The target was an AraC family ligand binding domain-containing protein from Alphaproteobacteria, possibly just one domain of it: MSAIRRVRSSERVFSQIGGPPGTITVSRDVSTKESQSFGVSVGLFENCDMEWTVLYDEYMYILEGTLSLETREGTFDLEPGDGIWLPDGTWMVYRAEFARAVIVVEPVNWREIHGYE

The starting binder was a nanobody, numbered sequentially along its chain: EVQLQASGGGLVQAGGSLRLSCAASGRTSNTNAMAWFRQAPGKEREFVTAIHWFMGLTSYTDSVKGRFTISRDNAKNTVYLEMNSLKPEDTAVYYCATSLRNAPPEYYQEEEYDYWGQGTQVTVSS

Computed backbone of the complex, before any changes:
Amino acid sequence: MSAIRRVRSSERVFSQIGGPPGTITVSRDVSTKESQSFGVSVGLFENCDMEWTVLYDEYMYILEGTLSLETREGTFDLEPGDGIWLPDGTWMVYRAEFARAVIVVEPVNWREIHGYE
Amino acid sequence: EVQLQASGGGLVQAGGSLRLSCAASGRTSNTNAMAWFRQAPGKEREFVTAIHWFMGLTSYTDSVKGRFTISRDNAKNTVYLEMNSLKPEDTAVYYCATSLRNAPPEYYQEEEYDYWGQGTQVTVSS
């Protein structure tokens, strides 16, 4: 039985997962250490232009700034308070001058499922 | 067009180490994955390892797991292959390759790679 764990904003440590150009950095609030289902991170997108196809279901909720997602269904400009559902296999390009977002992925162990380290 | 320059090969005794480098130049903005393949004399070229630009995801063929490590310098469009505990069966020409596709990084087949370097020889003596 996992214990309830609060994550203080001031305790987050961000690690780079994307760029150049710019950076995409994340701090993981809920990982495989806490969850057997979904994972939750806070992401910082700074001057980024990153192409990616997700290997998991993803939901993003914008806390600050503006995030633009180019997809095959069109480009979605997201402002604070906006959310977006990105099903497994969705191709996109993340673009932002600056954005902060909550990122939810499922399954949390997608790396293990795909045989990655 | 992307140009790939592989370097760092050489002759080493079994149990030794080598570090290969693959520098990419030209139109590199769409590079999504870089990989190493190798070809031993009289054999087909085989996948060794790959790294995806986003998140630094890596995969390895079973025979090199725990001995080889791929890494990428985010700023220099360069990948490295650290080869430790080398065995005579690792003797081959090592080729680096890059994919411009945004597909998932399960790139085990040569057809998924758009540009290839000329290769660098690795010889492991017993």

The site spanned the target's strand residues I17, G18 and M50 to W52, helix residues W110 and R111, and loop residues L55, Y116 and E117. The nanobody initially made most of its contacts through CDR2, with help from CDR3 and the framework. All structures here, and all gains, losses and neutral effects, were computed rather than measured.

## Candidate 1

Changing F to L at position 54 gave a poorer predicted binder. This CDR2 ring had rested against the target's I17, G18, M50 and W52. The variant could not be placed reliably, perhaps because leucine covered that patch less well.

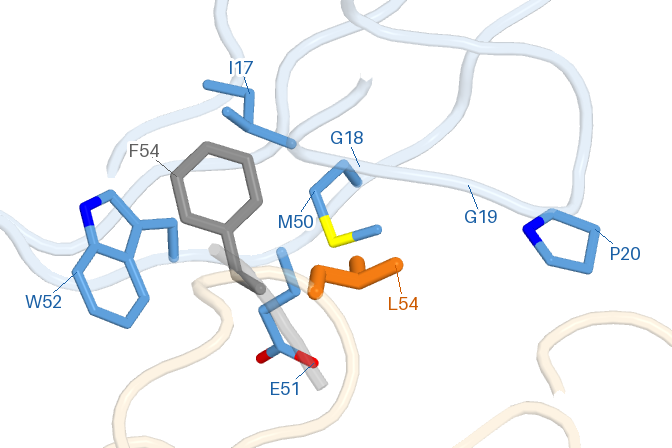
F to L at position 54, overlaid on the earlier pose near target I17, G18, M50 and W52, with the old side chain gray, the new orange and target residues blue. Only one of the repeated predictions is pictured each time, with dashes for its possible hydrogen bonds; the text goes by what most predictions agree on, which may be fewer bonds.

## Candidate 2

E to T at position 106 was predicted to be neutral. Neither side chain made a lasting target contact from this CDR3 position, and the starting design remained the current lead.

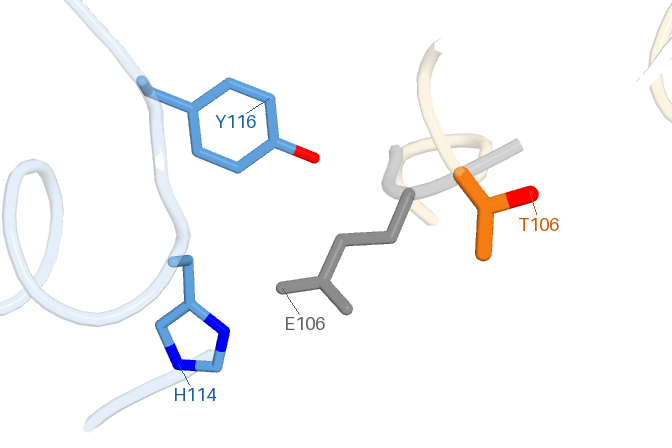
E to T at position 106, with target H114 and Y116.

## Candidate 3

With W to F at position 53, L to V at 57 and P to I at 105, predicted affinity fell. The binder's W53 and P105 had only grazed the target, whereas its L57 lay against target W52, W110, R111 and Y116. Shortening that leucine was a plausible cause, though no dependable pose emerged to support this.

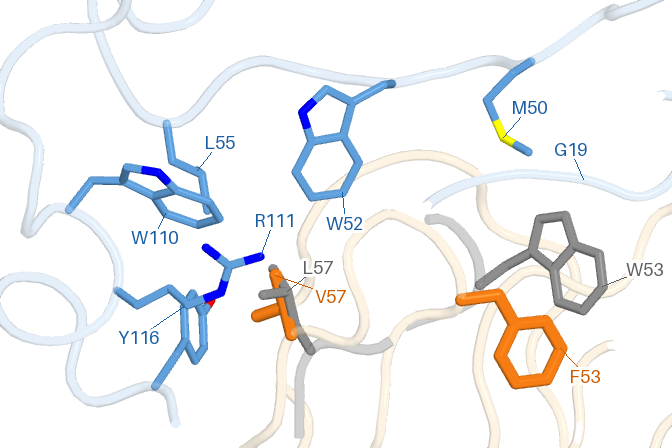
L to V at position 57 and W to F at 53, with target W52, W110, R111 and Y116.

## Candidate 4

Combining L to W at position 57, S to M at 59 and N to I at 102 made the modelled interaction much weaker. The pose became uncertain. The larger CDR2 side chains may have crowded target Y116, and isoleucine could not reproduce the side-chain hydrogen bond from binder N102 to target E51.

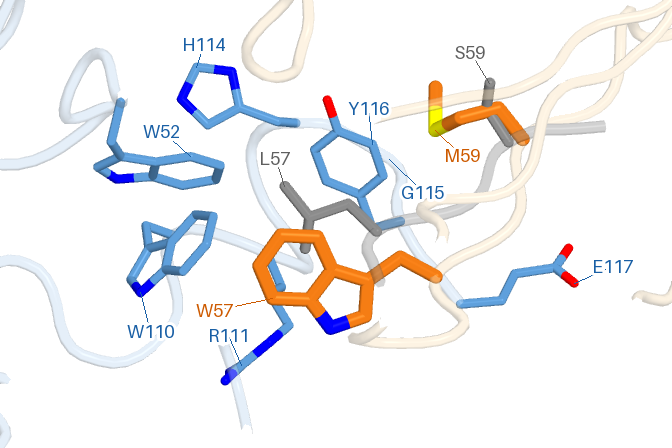
L to W at position 57 and S to M at 59, with target W110, R111 and Y116.

## Candidate 5

W to L at position 53, M to S at 55 and N to S at 102 were together predicted to be strongly deleterious. Binder M55 had touched target I17 and W110, and binder N102 had reached target E51. Serines may have been too short for those roles, but the model found no trustworthy arrangement.

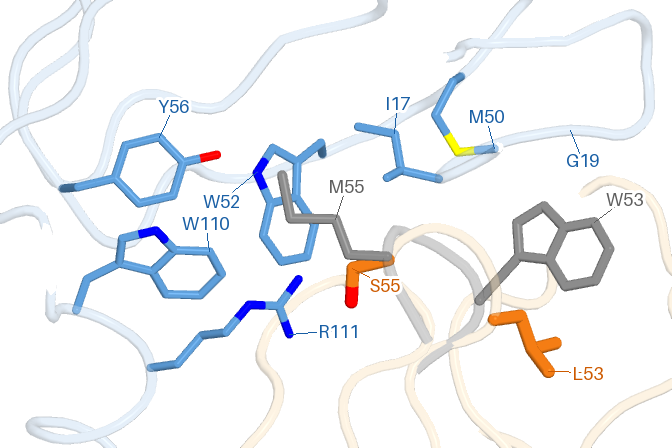
M to S at position 55 and W to L at 53, overlaid on the earlier pose near target I17 and W110.

## Candidate 6

Replacing H with F at position 52 produced a better predicted binder, which became the current lead. The histidine had contacted target W52, while the phenylalanine met target Y116, where a nonpolar ring probably fitted well. In CDR3, Y107 gained a hydrogen bond to the backbone of target H114, N102 switched its bond to the backbone of target E51, and P104 left target L55.

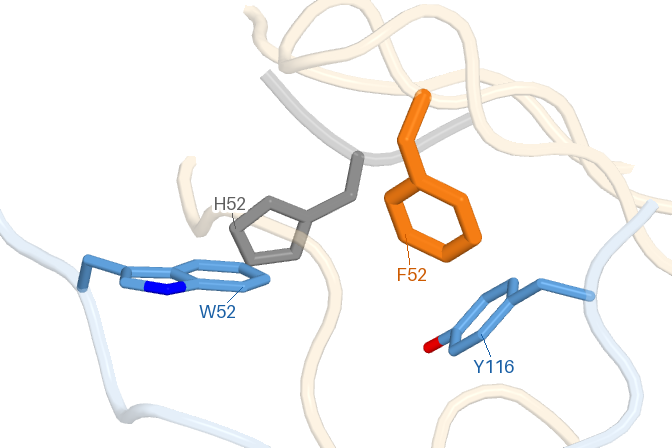
H to F at position 52, with target W52 and Y116.

## Candidate 7

After A to I at position 103, P to V at 104 and P to R at 105, predicted affinity rose, and all three were carried forward. Binder V104 kept a backbone hydrogen bond to target Y116 and added packing against W52 and L55. Unlike the proline it replaced, R105 engaged the target, lying along L55 and H114 and forming a salt bridge with D88. Arginine's long stem and charged tip likely suited that mixed surface. Position 103 lost its contact with target W52, and no individual contribution was isolated.

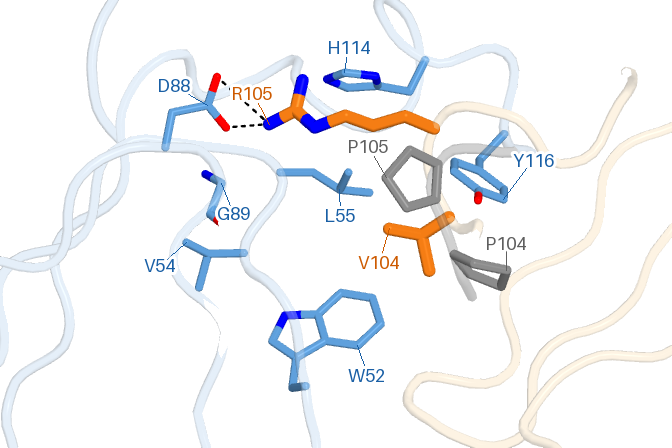
P to V at position 104 and P to R at 105, with target W52, L55, D88 and H114.

## Candidate 8

G to F at position 56 left predicted affinity about the same. The glycine had no stable contact and the new ring merely brushed target Q16, so the current lead stood.

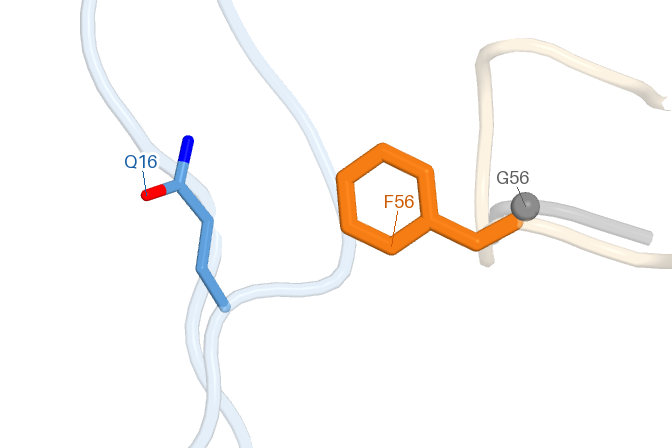
G to F at position 56, with target Q16.

## Candidate 9

F to W at position 54, R to S at 105 and Y to L at 107 made a much poorer predicted binder. The tryptophan retained the phenylalanine's partners, so the visible losses lay in CDR3. S105 gave up all of arginine's contacts, including the salt bridge to target D88. L107 still touched target Y116 but lost the hydrogen bonds to the H114 and G115 backbone.

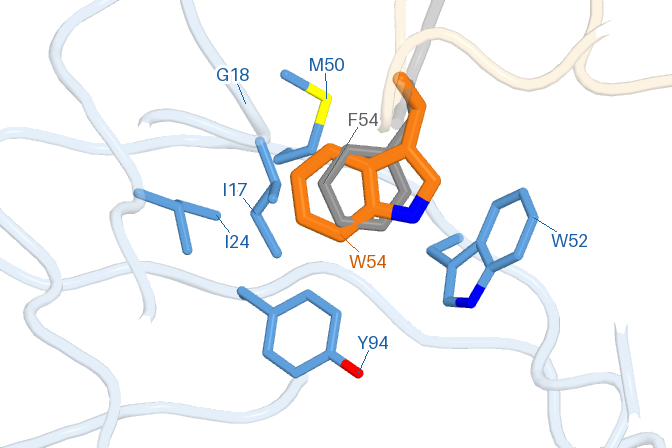
F to W at position 54, with target I17, G18, I24, M50 and W52.

## Candidate 10

The modelled interaction got weaker with L to I at position 57. Isoleucine kept target W110, R111 and Y116 but lost W52, and binder R105 slipped off target H114. Since these side chains are isomers, the position of the branch probably mattered.

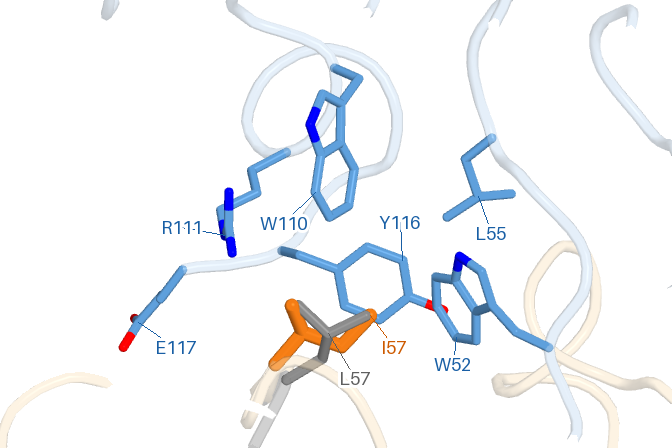
L to I at position 57, with target W52, W110, R111 and Y116.

## Candidate 11

F to K at position 54, G to F at 56 and Y to P at 107 were jointly predicted to be beneficial, giving a new current lead. Position 54 traded its packing for a backbone hydrogen bond with target G19. Binder F56 now covered target Q16, I17 and G18, while binder M55 moved from target I17 and W110 to M50. P107 kept only the packing on target Y116, and framework K65 gained a salt bridge with target E117.

Because F56 alone had been neutral, its closer fit apparently depended on the accompanying mutations, perhaps through space vacated by the ring at 54.

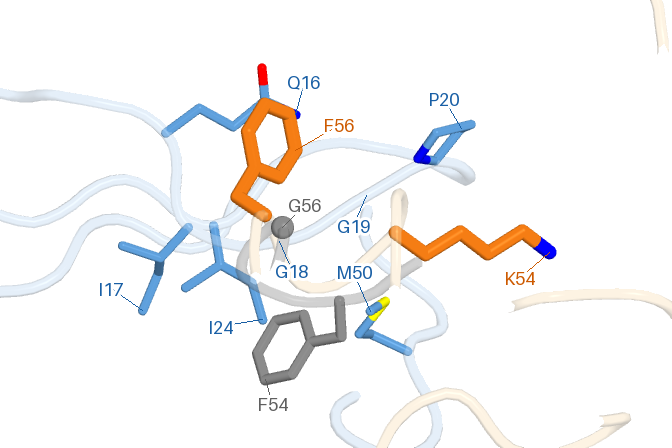
F to K at position 54 and G to F at 56, with target Q16, I17, G18 and G19.

## Candidate 12

Predicted affinity fell with K to V at position 54. Valine preserved the backbone bond to target G19 and even added contact with M50, so the contacts did not explain the decline.

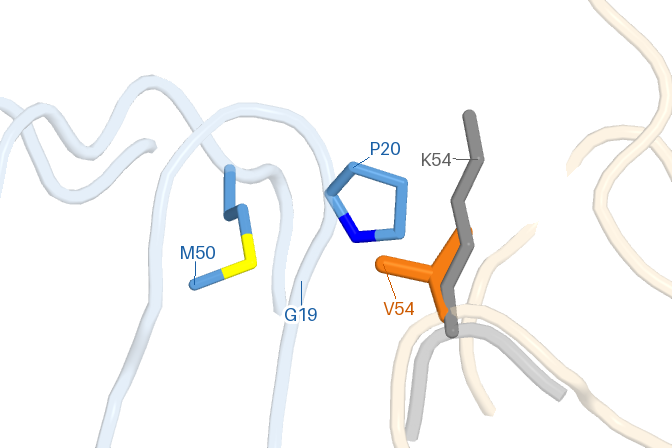
K to V at position 54, with target G19, P20 and M50.

## Candidate 13

F to L at position 52, R to G at 105 and P to V at 107 weakened the modelled interaction sharply. Binder L52 and V107 still reached target Y116, but G105 barely met the surface and could not pair with target D88. The salt bridge from binder K65 and the hydrogen bond from binder N102 also vanished. Removing arginine was a likely contributor, though not tested alone.

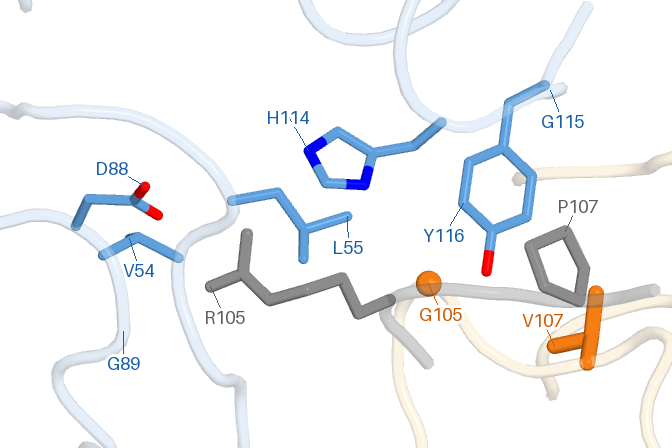
R to G at position 105 and P to V at 107, with target L55, D88, H114 and Y116.

## Candidate 14

The combination of F to D at position 56, N to S at 102 and R to L at 105 was predicted to be deleterious. The aspartate only skimmed the strand that phenylalanine had covered, and the serine lost the hydrogen bond to target E51. Leucine at 105 held on to target L55 but not D88 or H114, suggesting that nonpolar bulk did only part of arginine's job.

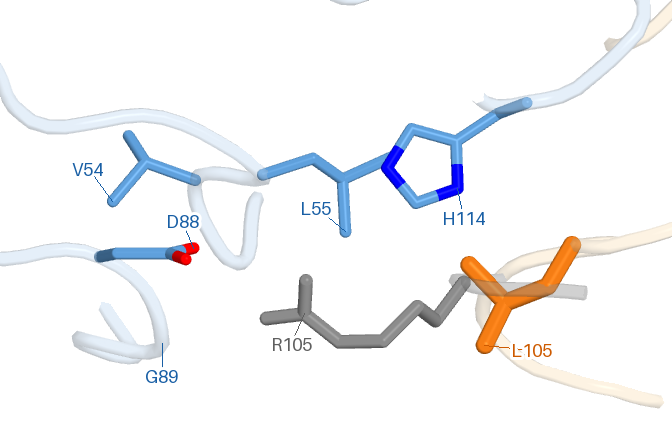
R to L at position 105, with target L55, D88 and H114.

## Candidate 15

N to S at position 30, F to D at 56 and I to V at 103 yielded a poorer predicted binder. Position 30, in CDR1, had no steady contact either way, and D56 again made little contact. In the current lead, I103 had come to rest against target T53, L55, W110 and Y116. The shorter valine gained W52 but lost W110 and Y116, so reduced packing at 56 or 103 could have been responsible.

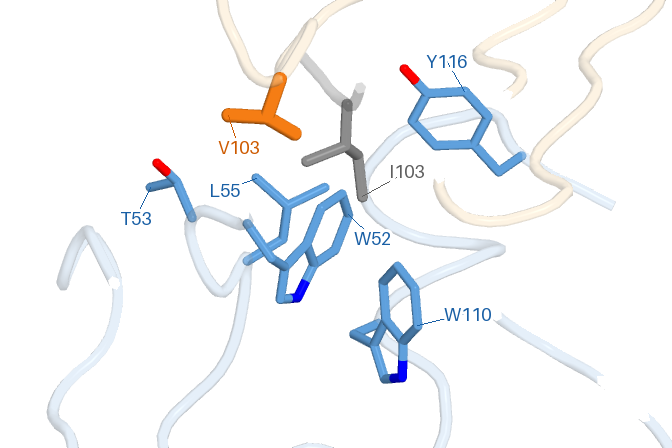
I to V at position 103, with target W52, T53, L55, W110 and Y116.

## What the predictions favored

Candidate 11, which included the mutations from candidates 6 and 7, was the best overall and a far better predicted binder than the start: EVQLQASGGGLVQAGGSLRLSCAASGRTSNTNAMAWFRQAPGKEREFVTAIFWKMFLTSYTDSVKGRFTISRDNAKNTVYLEMNSLKPEDTAVYYCATSLRNIVREPYQEEEYDYWGQGTQVTVSS

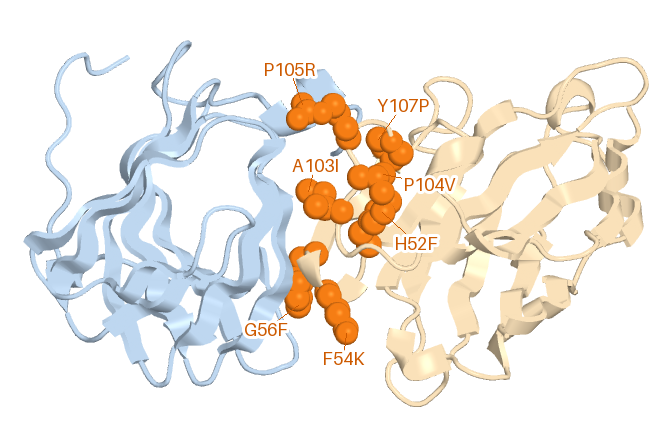
The final complex, with the target pale blue, the binder pale orange and side chains differing from the start as orange spheres.

The predictions favored nonpolar side chains around target W110 and Y116, supplied by binder F52, L57, I103 and P107. Binder M55 covered target M50 and W52, and F56 covered Q16 to G18 when accompanied by K54 and P107. Binder R105 and K65 offered positive charges to target D88 and E117, while N102 and the backbone at 54, 58 and 104 provided hydrogen bonds.

The clearest mutations to avoid were isoleucine at 57, leucine in place of F54 and valine in place of K54. Aspartate at 56 and replacements of N102 or R105 also fared poorly in the predictions, although these were only tried in combinations.